Side-chain preferences of a minibinder against an Acinetobacter tautomerase family protein

Target sequence: MPSTQIHVRKNYSQDEARAIIEAVHTALSTVFQLPQYDRNIRLVEHAPEHFAYPLYLTQPASFTWIEVDCFVGRSLETKRRLYQLLVQHLAELGIPQDHISILIRESNLENWGIRGGQAASDVNLGFDVNI

Starting binder, 74 residues: DREREIERAERRGLRLIDRRLRDPSGREFLRRFLRNALDEVRANPDGDLAEQIDRVLERLGRIVRIFAESDRNQ

This is the structural model for those sequences.
Amino acid sequence: MPSTQIHVRKNYSQDEARAIIEAVHTALSTVFQLPQYDRNIRLVEHAPEHFAYPLYLTQPASFTWIEVDCFVGRSLETKRRLYQLLVQHLAELGIPQDHISILIRESNLENWGIRGGQAASDVNLGFDVNI
Amino acid sequence: DREREIERAERRGLRLIDRRLRDPSGREFLRRFLRNALDEVRANPDGDLAEQIDRVLERLGRIVRIFAESDRNQ
Repeated sequence: MPSTQIHVRKNYSQDEARAIIEAVHTALSTVFQLPQYDRNIRLVEHAPEHFAYPLYLTQPASFTWIEVDCFVGRSLETKRRLYQLLVQHLAELGIPQDHISILIRESNLENWGIRGGQAASDVNLGFDVNI
Repeated sequence: DREREIERAERRGLRLIDRRLRDPSGREFLRRFLRNALDEVRANPDGDLAEQIDRVLERLGRIVRIFAESDRNQ
């Protein structure tokens, strides 16, 4: 059950922002093999003056910072697949692949409060985390 | 022959975009998506063509629904 934030500059229409959310979610769902209902993702738009970017970027309006919080257990190979599919999906929307930065943060199941205030370690999640 | 199938998929995708959306900027955005996605199919010639095309058209359909639903709510 990942929780994902997508950080962008104000640069996109509402429909384009929703397409970005869909592209990122689809990559996550595919690589992490998420159940259909598992959608926990937010797009955060920043004023250009508040969103500094790496100075080597040629299209700074397209700079995209993705933070994925997830359970521990995914292999490095799974993470490599995620990085590749994320940048591919966003490049299809016109975001250059080298304008995308991704940070994965892993934490143990007991640090997740879910399903009405339960520790994730105490519930049956219904899927395999160690992939 | 592979290119012929990709061009057929492009025509299908373009027809879907034109039937479902009226806004010119939304149409242009989705046409770019379709072209970029099919260019990725061209770049991976060892993949299963039918599966690659199905995935492109499925993703296109999802984004088209997002744009089309936004039009109805306005």

The site is mostly helical and rich in acidic residues. Target Asp15, Glu16, Arg18, Ala19 and Glu22 form one side, and Gln88, His89, Ala91, Glu92 and Leu93 the other. The binder meets them with helices 2 and 3. All structures and binding effects here are computed predictions, not measurements. Each step edits the best design so far, the incumbent, and is compared with it.

1. Following Glu7→Arg, the complex shows essentially unchanged predicted binding. Neither side chain at this helix 1 position keeps in touch with the target, which probably explains why reversing the charge is tolerated. The starting design remains the incumbent.

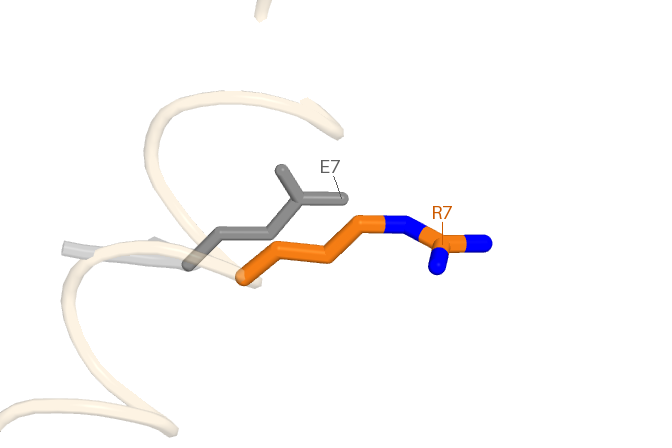
Glu7→Arg, with the old side chain gray and the new one orange; target residues, blue in other close-ups, are too distant to appear. In every panel, a dashed line is a polar contact in that particular model; a bond that most other predictions lack is treated as absent in the text.

2. The Phe33→Val variant is predicted to bind less favorably than the incumbent and is dropped. The helix 2 phenylalanine lies against target Glu92 and Leu93. Valine may be too short to cover them, though the variant cannot be placed reliably enough to tell.

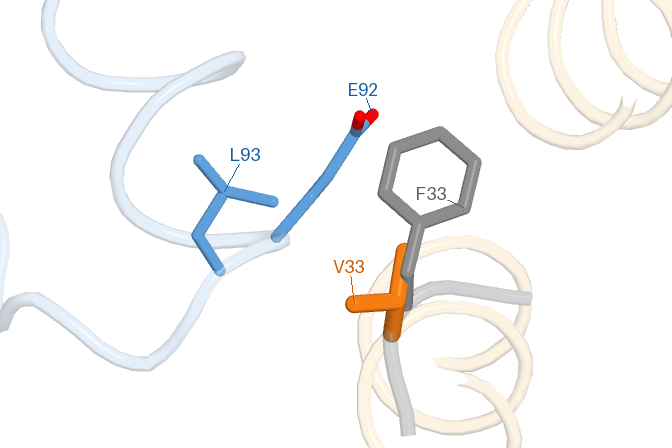
Phe33→Val beside target Glu92 and Leu93.

3. Predicted binding after Phe29→Tyr is reduced, so phenylalanine stays. Its ring, also on helix 2, touches target Glu16 and Leu93. The added hydroxyl could be costly to bury, but that is an inference, since this variant's position on the target is uncertain.

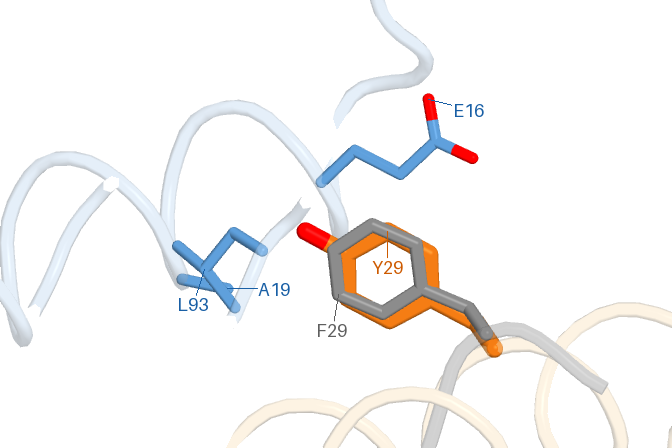
Phe29→Tyr with target Glu16, Ala19 and Leu93.

4. Following Ile63→Leu, the modelled complex shows greatly improved binding. From helix 3, isoleucine only grazes target Ala19 and Leu93, whereas leucine settles against Ala19 and Glu22. The two are isomers, so shape is the likely cause: branching farther from the backbone seems to fit this surface better. The variant becomes the incumbent.

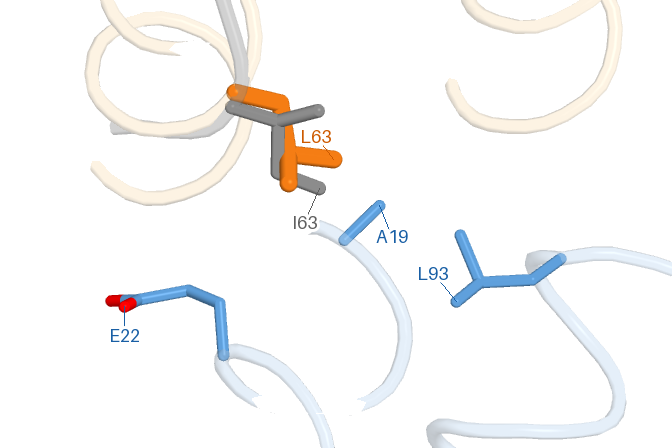
Ile63→Leu near target Ala19, Glu22 and Leu93.

5. The Glu40→Phe variant is computed to bind far more favorably than the incumbent and replaces it. Glutamate on helix 2 touches only target Gln88, while the ring extends across Ala91 and Glu92 too. It plausibly buries more surface while removing a negative charge near Glu92. Even polar target residues offer methylene groups for a ring to rest on.

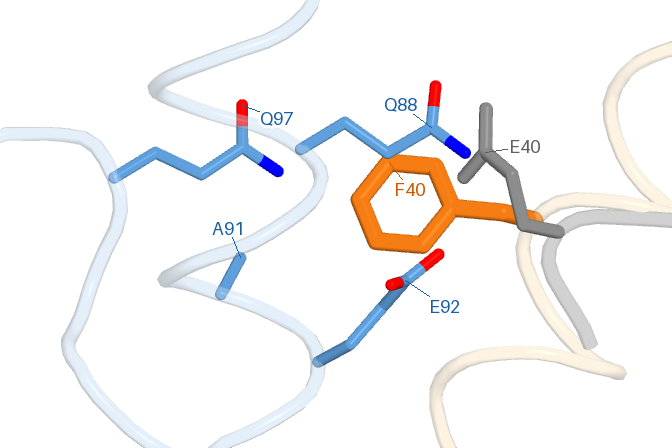
Glu40→Phe with target Gln88, Ala91, Glu92 and Gln97.

6. Binding after Ile66→Val is predicted to weaken, and the incumbent stands. Isoleucine on helix 3 spans target Arg18 and Glu22, but valine, a carbon smaller, reaches only Arg18. The loss of binder Arg62's salt bridge to target Glu22, and of binder Phe67's contact with Glu16, may add to the cost.

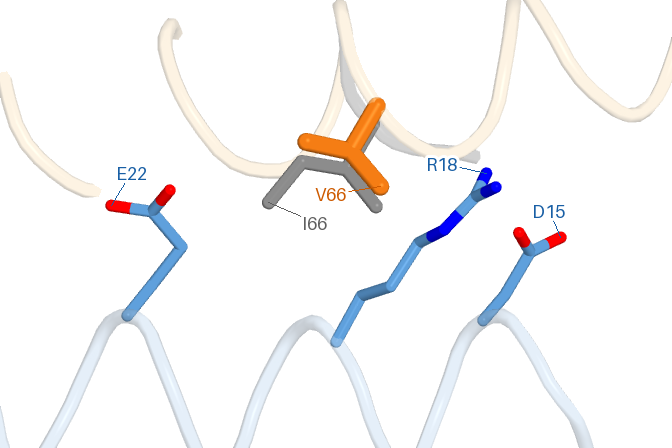
Ile66→Val beside target Asp15, Arg18 and Glu22.

7. Following Phe40→Arg + Ser70→Asp, predicted binding is severely impaired, and neither edit is kept. Arginine forms a salt bridge with target Glu92 and a hydrogen bond to the Gln88 backbone, but lacks the ring's contact with Ala91. On helix 3, aspartate replaces serine's hydrogen bond to target Asp15 with a close approach of like charges. Either edit, or both, could be responsible.

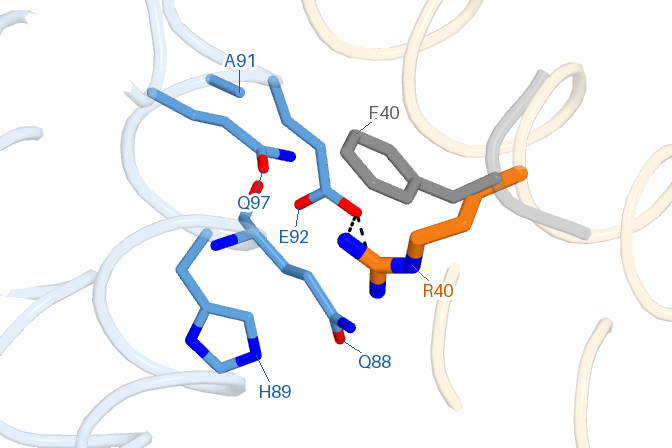
Phe40→Arg with target Gln88, His89, Ala91, Glu92 and Gln97.

8. In the modelled complex, the Phe29→Leu variant binds far less favorably than the incumbent and is set aside. Phenylalanine now contacts target Glu16, Ala19 and Leu93. Leucine touches Asp15 and Glu16, giving up the nonpolar partners. Binder Phe67 also trades target Glu16 for Ala19, and binder Asp23 approaches the like-charged target Asp15. Together with the tyrosine result, this suggests a preference for an unsubstituted aromatic ring.

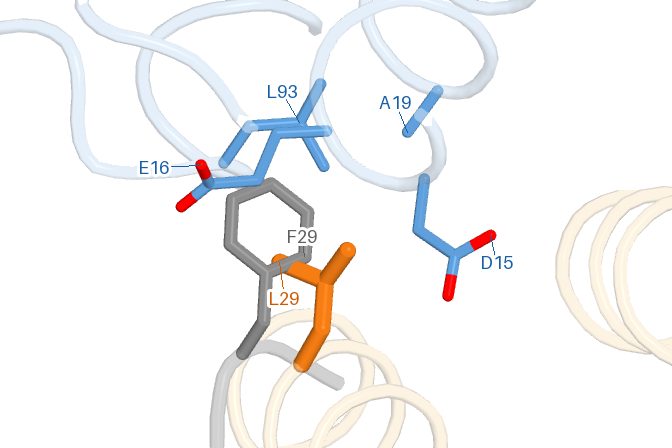
Phe29→Leu among target Asp15, Glu16, Ala19 and Leu93.

9. Expected binding after Phe33→Lys + Phe67→Arg is sharply reduced, so both rings stay. Binder Phe33 covers target Glu92 and Leu93, and binder Phe67 covers Asp15 and Glu16. Positive charges might seem suited to these acidic neighbors, but no dependable bound arrangement emerges. Lost ring packing is a plausible cause that cannot be assigned to either position alone.

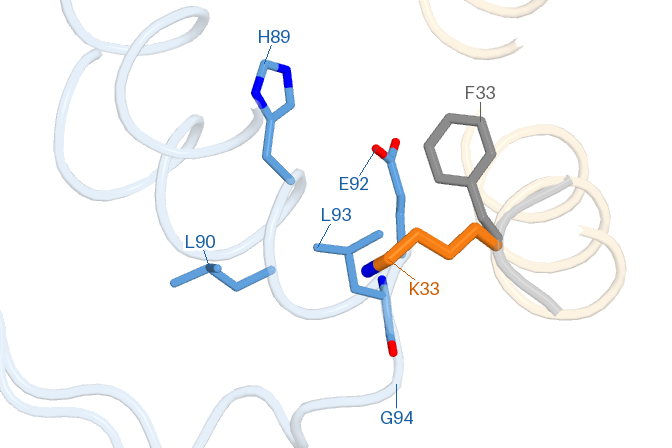
Phe33→Lys, overlaid on the earlier design's pose, with target His89, Leu90, Glu92, Leu93 and Gly94.

10. Following Glu58→Gln + Ser70→Gly, computed binding is about the same, and the incumbent is retained. Binder position 58 makes no lasting target contact either way. Glycine gives up the hydrogen bond to target Asp15, binder Asp71 comes near that same acid, and binder Leu63 loses target Glu22. These changes do not explain the even result, although it hints that serine's bond is dispensable.

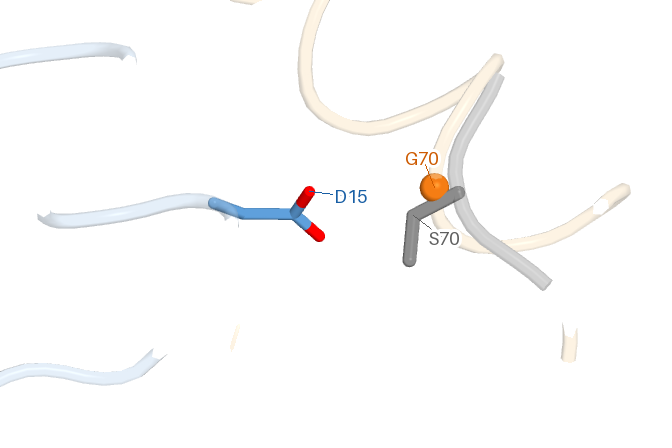
Ser70→Gly beside target Asp15.

11. The Ala37→Gly variant is predicted to bind less well than the incumbent and is discarded. Alanine's methyl group rests on target Glu92, which glycine hardly reaches, and binder Ile66 loses contact with target Glu22. Glycine may also loosen helix 2.

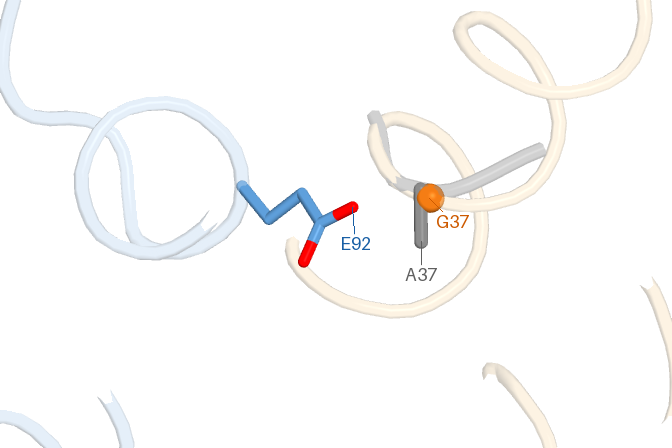
Ala37→Gly beside target Glu92.

12. Predicted binding after Arg55→Ser + Asp71→Glu is improved, and both edits enter the incumbent. Neither helix 3 position holds a steady target contact before or after, but binder Arg59 gains a hydrogen bond to target His89. The benefit may therefore be indirect, and neither edit can be credited individually.

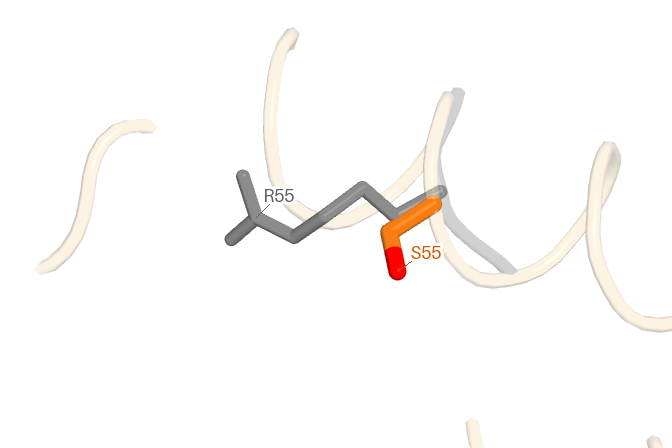
Arg55→Ser, with no target residue near enough to show.

13. Following Ser70→Tyr, the modelled complex shows impaired binding, so serine stays. Tyrosine exchanges the hydrogen bond to target Asp15 for packing against Gln14 and Asp15, while binder Glu69 gains a salt bridge to target Arg18. The added contacts do not account for the decline. Given the tolerated glycine variant, bulk may be the problem.

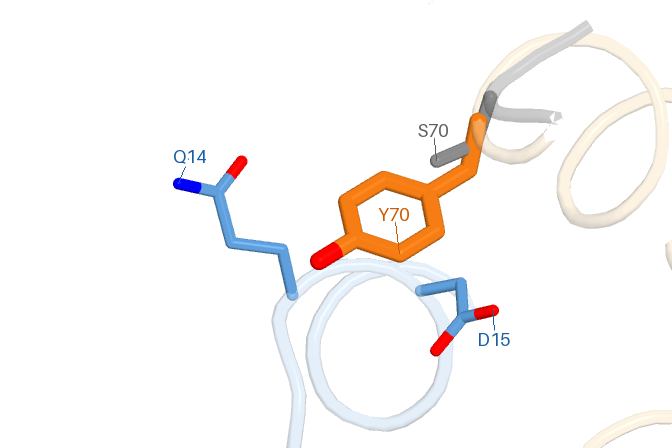
Ser70→Tyr with target Gln14 and Asp15.

14. The Phe67→Arg + Ser70→Lys variant is computed to bind far less favorably than the incumbent and is dropped. Both new side chains form salt bridges with target Asp15, where the ring had packed and serine had hydrogen bonded. Binder Phe29 meanwhile loses target Leu93 and touches Asp15. Charge pairing may not repay the desolvation cost and disturbed packing, though the edits' shares are unresolved.

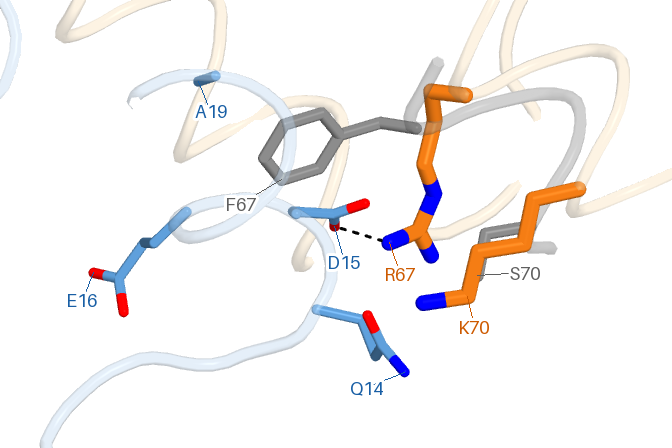
Phe67→Arg + Ser70→Lys near target Gln14, Asp15, Glu16 and Ala19.

15. Binding after Asn36→Gln is predicted to fall, leaving the incumbent in place. Asparagine on helix 2 hydrogen bonds to the backbone of target Ala91 and Glu92. Glutamine still touches Glu92 but loses those bonds, probably because the extra methylene misplaces its amide.

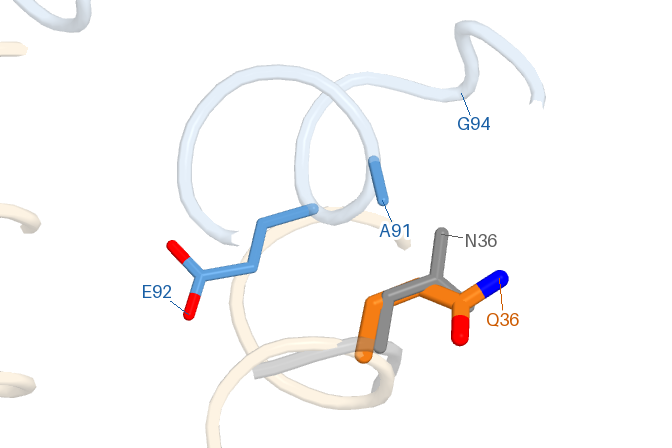
Asn36→Gln with target Ala91, Glu92 and Gly94.

16. Following Phe33→Gly + Asn36→Arg, predicted binding is greatly impaired, and the pair is rejected. Glycine merely brushes target Glu92 and loses Leu93. Arginine keeps the backbone bond to target Glu92 and reaches Gly94, but loses the bond to Ala91. Binder Arg59's hydrogen bond to target His89 also disappears. A cost for removing the ring would agree with step 2, but both edits may contribute.

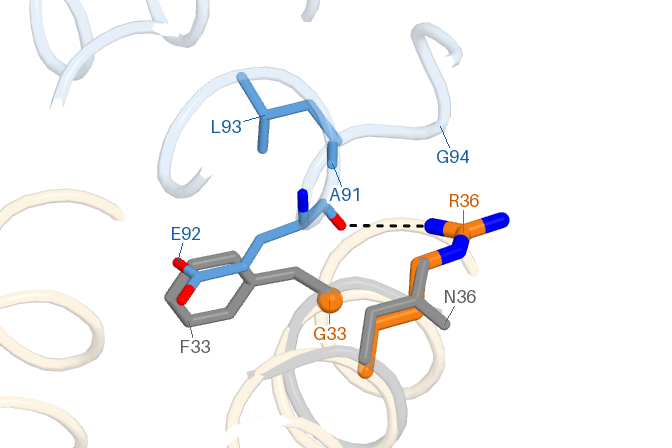
Phe33→Gly + Asn36→Arg with target Ala91, Glu92, Leu93 and Gly94.

The best design overall is the incumbent from step 12, carrying Glu40→Phe + Arg55→Ser + Ile63→Leu + Asp71→Glu. Its interface is confidently modelled, and it is predicted to bind far better than the start.

Final sequence: DREREIERAERRGLRLIDRRLRDPSGREFLRRFLRNALDFVRANPDGDLAEQIDSVLERLGRLVRIFAESERNQ

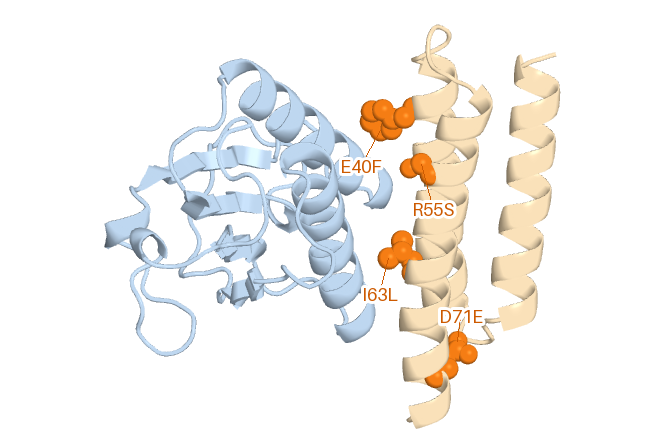
The whole final complex, with the target pale blue, the binder pale orange and side chains that differ from the start as orange spheres.

For this target, the predictions favor well-fitted nonpolar side chains despite the acidic surface. On binder helix 2, that means Phe29 against target Ala19 and Leu93, Phe33 against Glu92 and Leu93, and Phe40 across Gln88, Ala91 and Glu92. Binder Ala37 supplies a methyl group, and Asn36 a short amide for the target backbone. On helix 3, they favor Leu63 against target Ala19 and Glu22, Ile66 across Arg18 and Glu22, and a small, uncharged residue at position 70. Binder Arg59 and Arg62 pair with target Glu92 and Glu22 but are never varied, and Phe67 is changed only alongside other edits, so their individual importance is less certain.

The predictions argue against shrinking the packing residues, adding a hydroxyl at binder position 29, lengthening the amide at 36 or adding bulk at 70. They also discourage trading interface rings for positive charges: every paired edit that does so has much weaker predicted binding, even where new salt bridges form.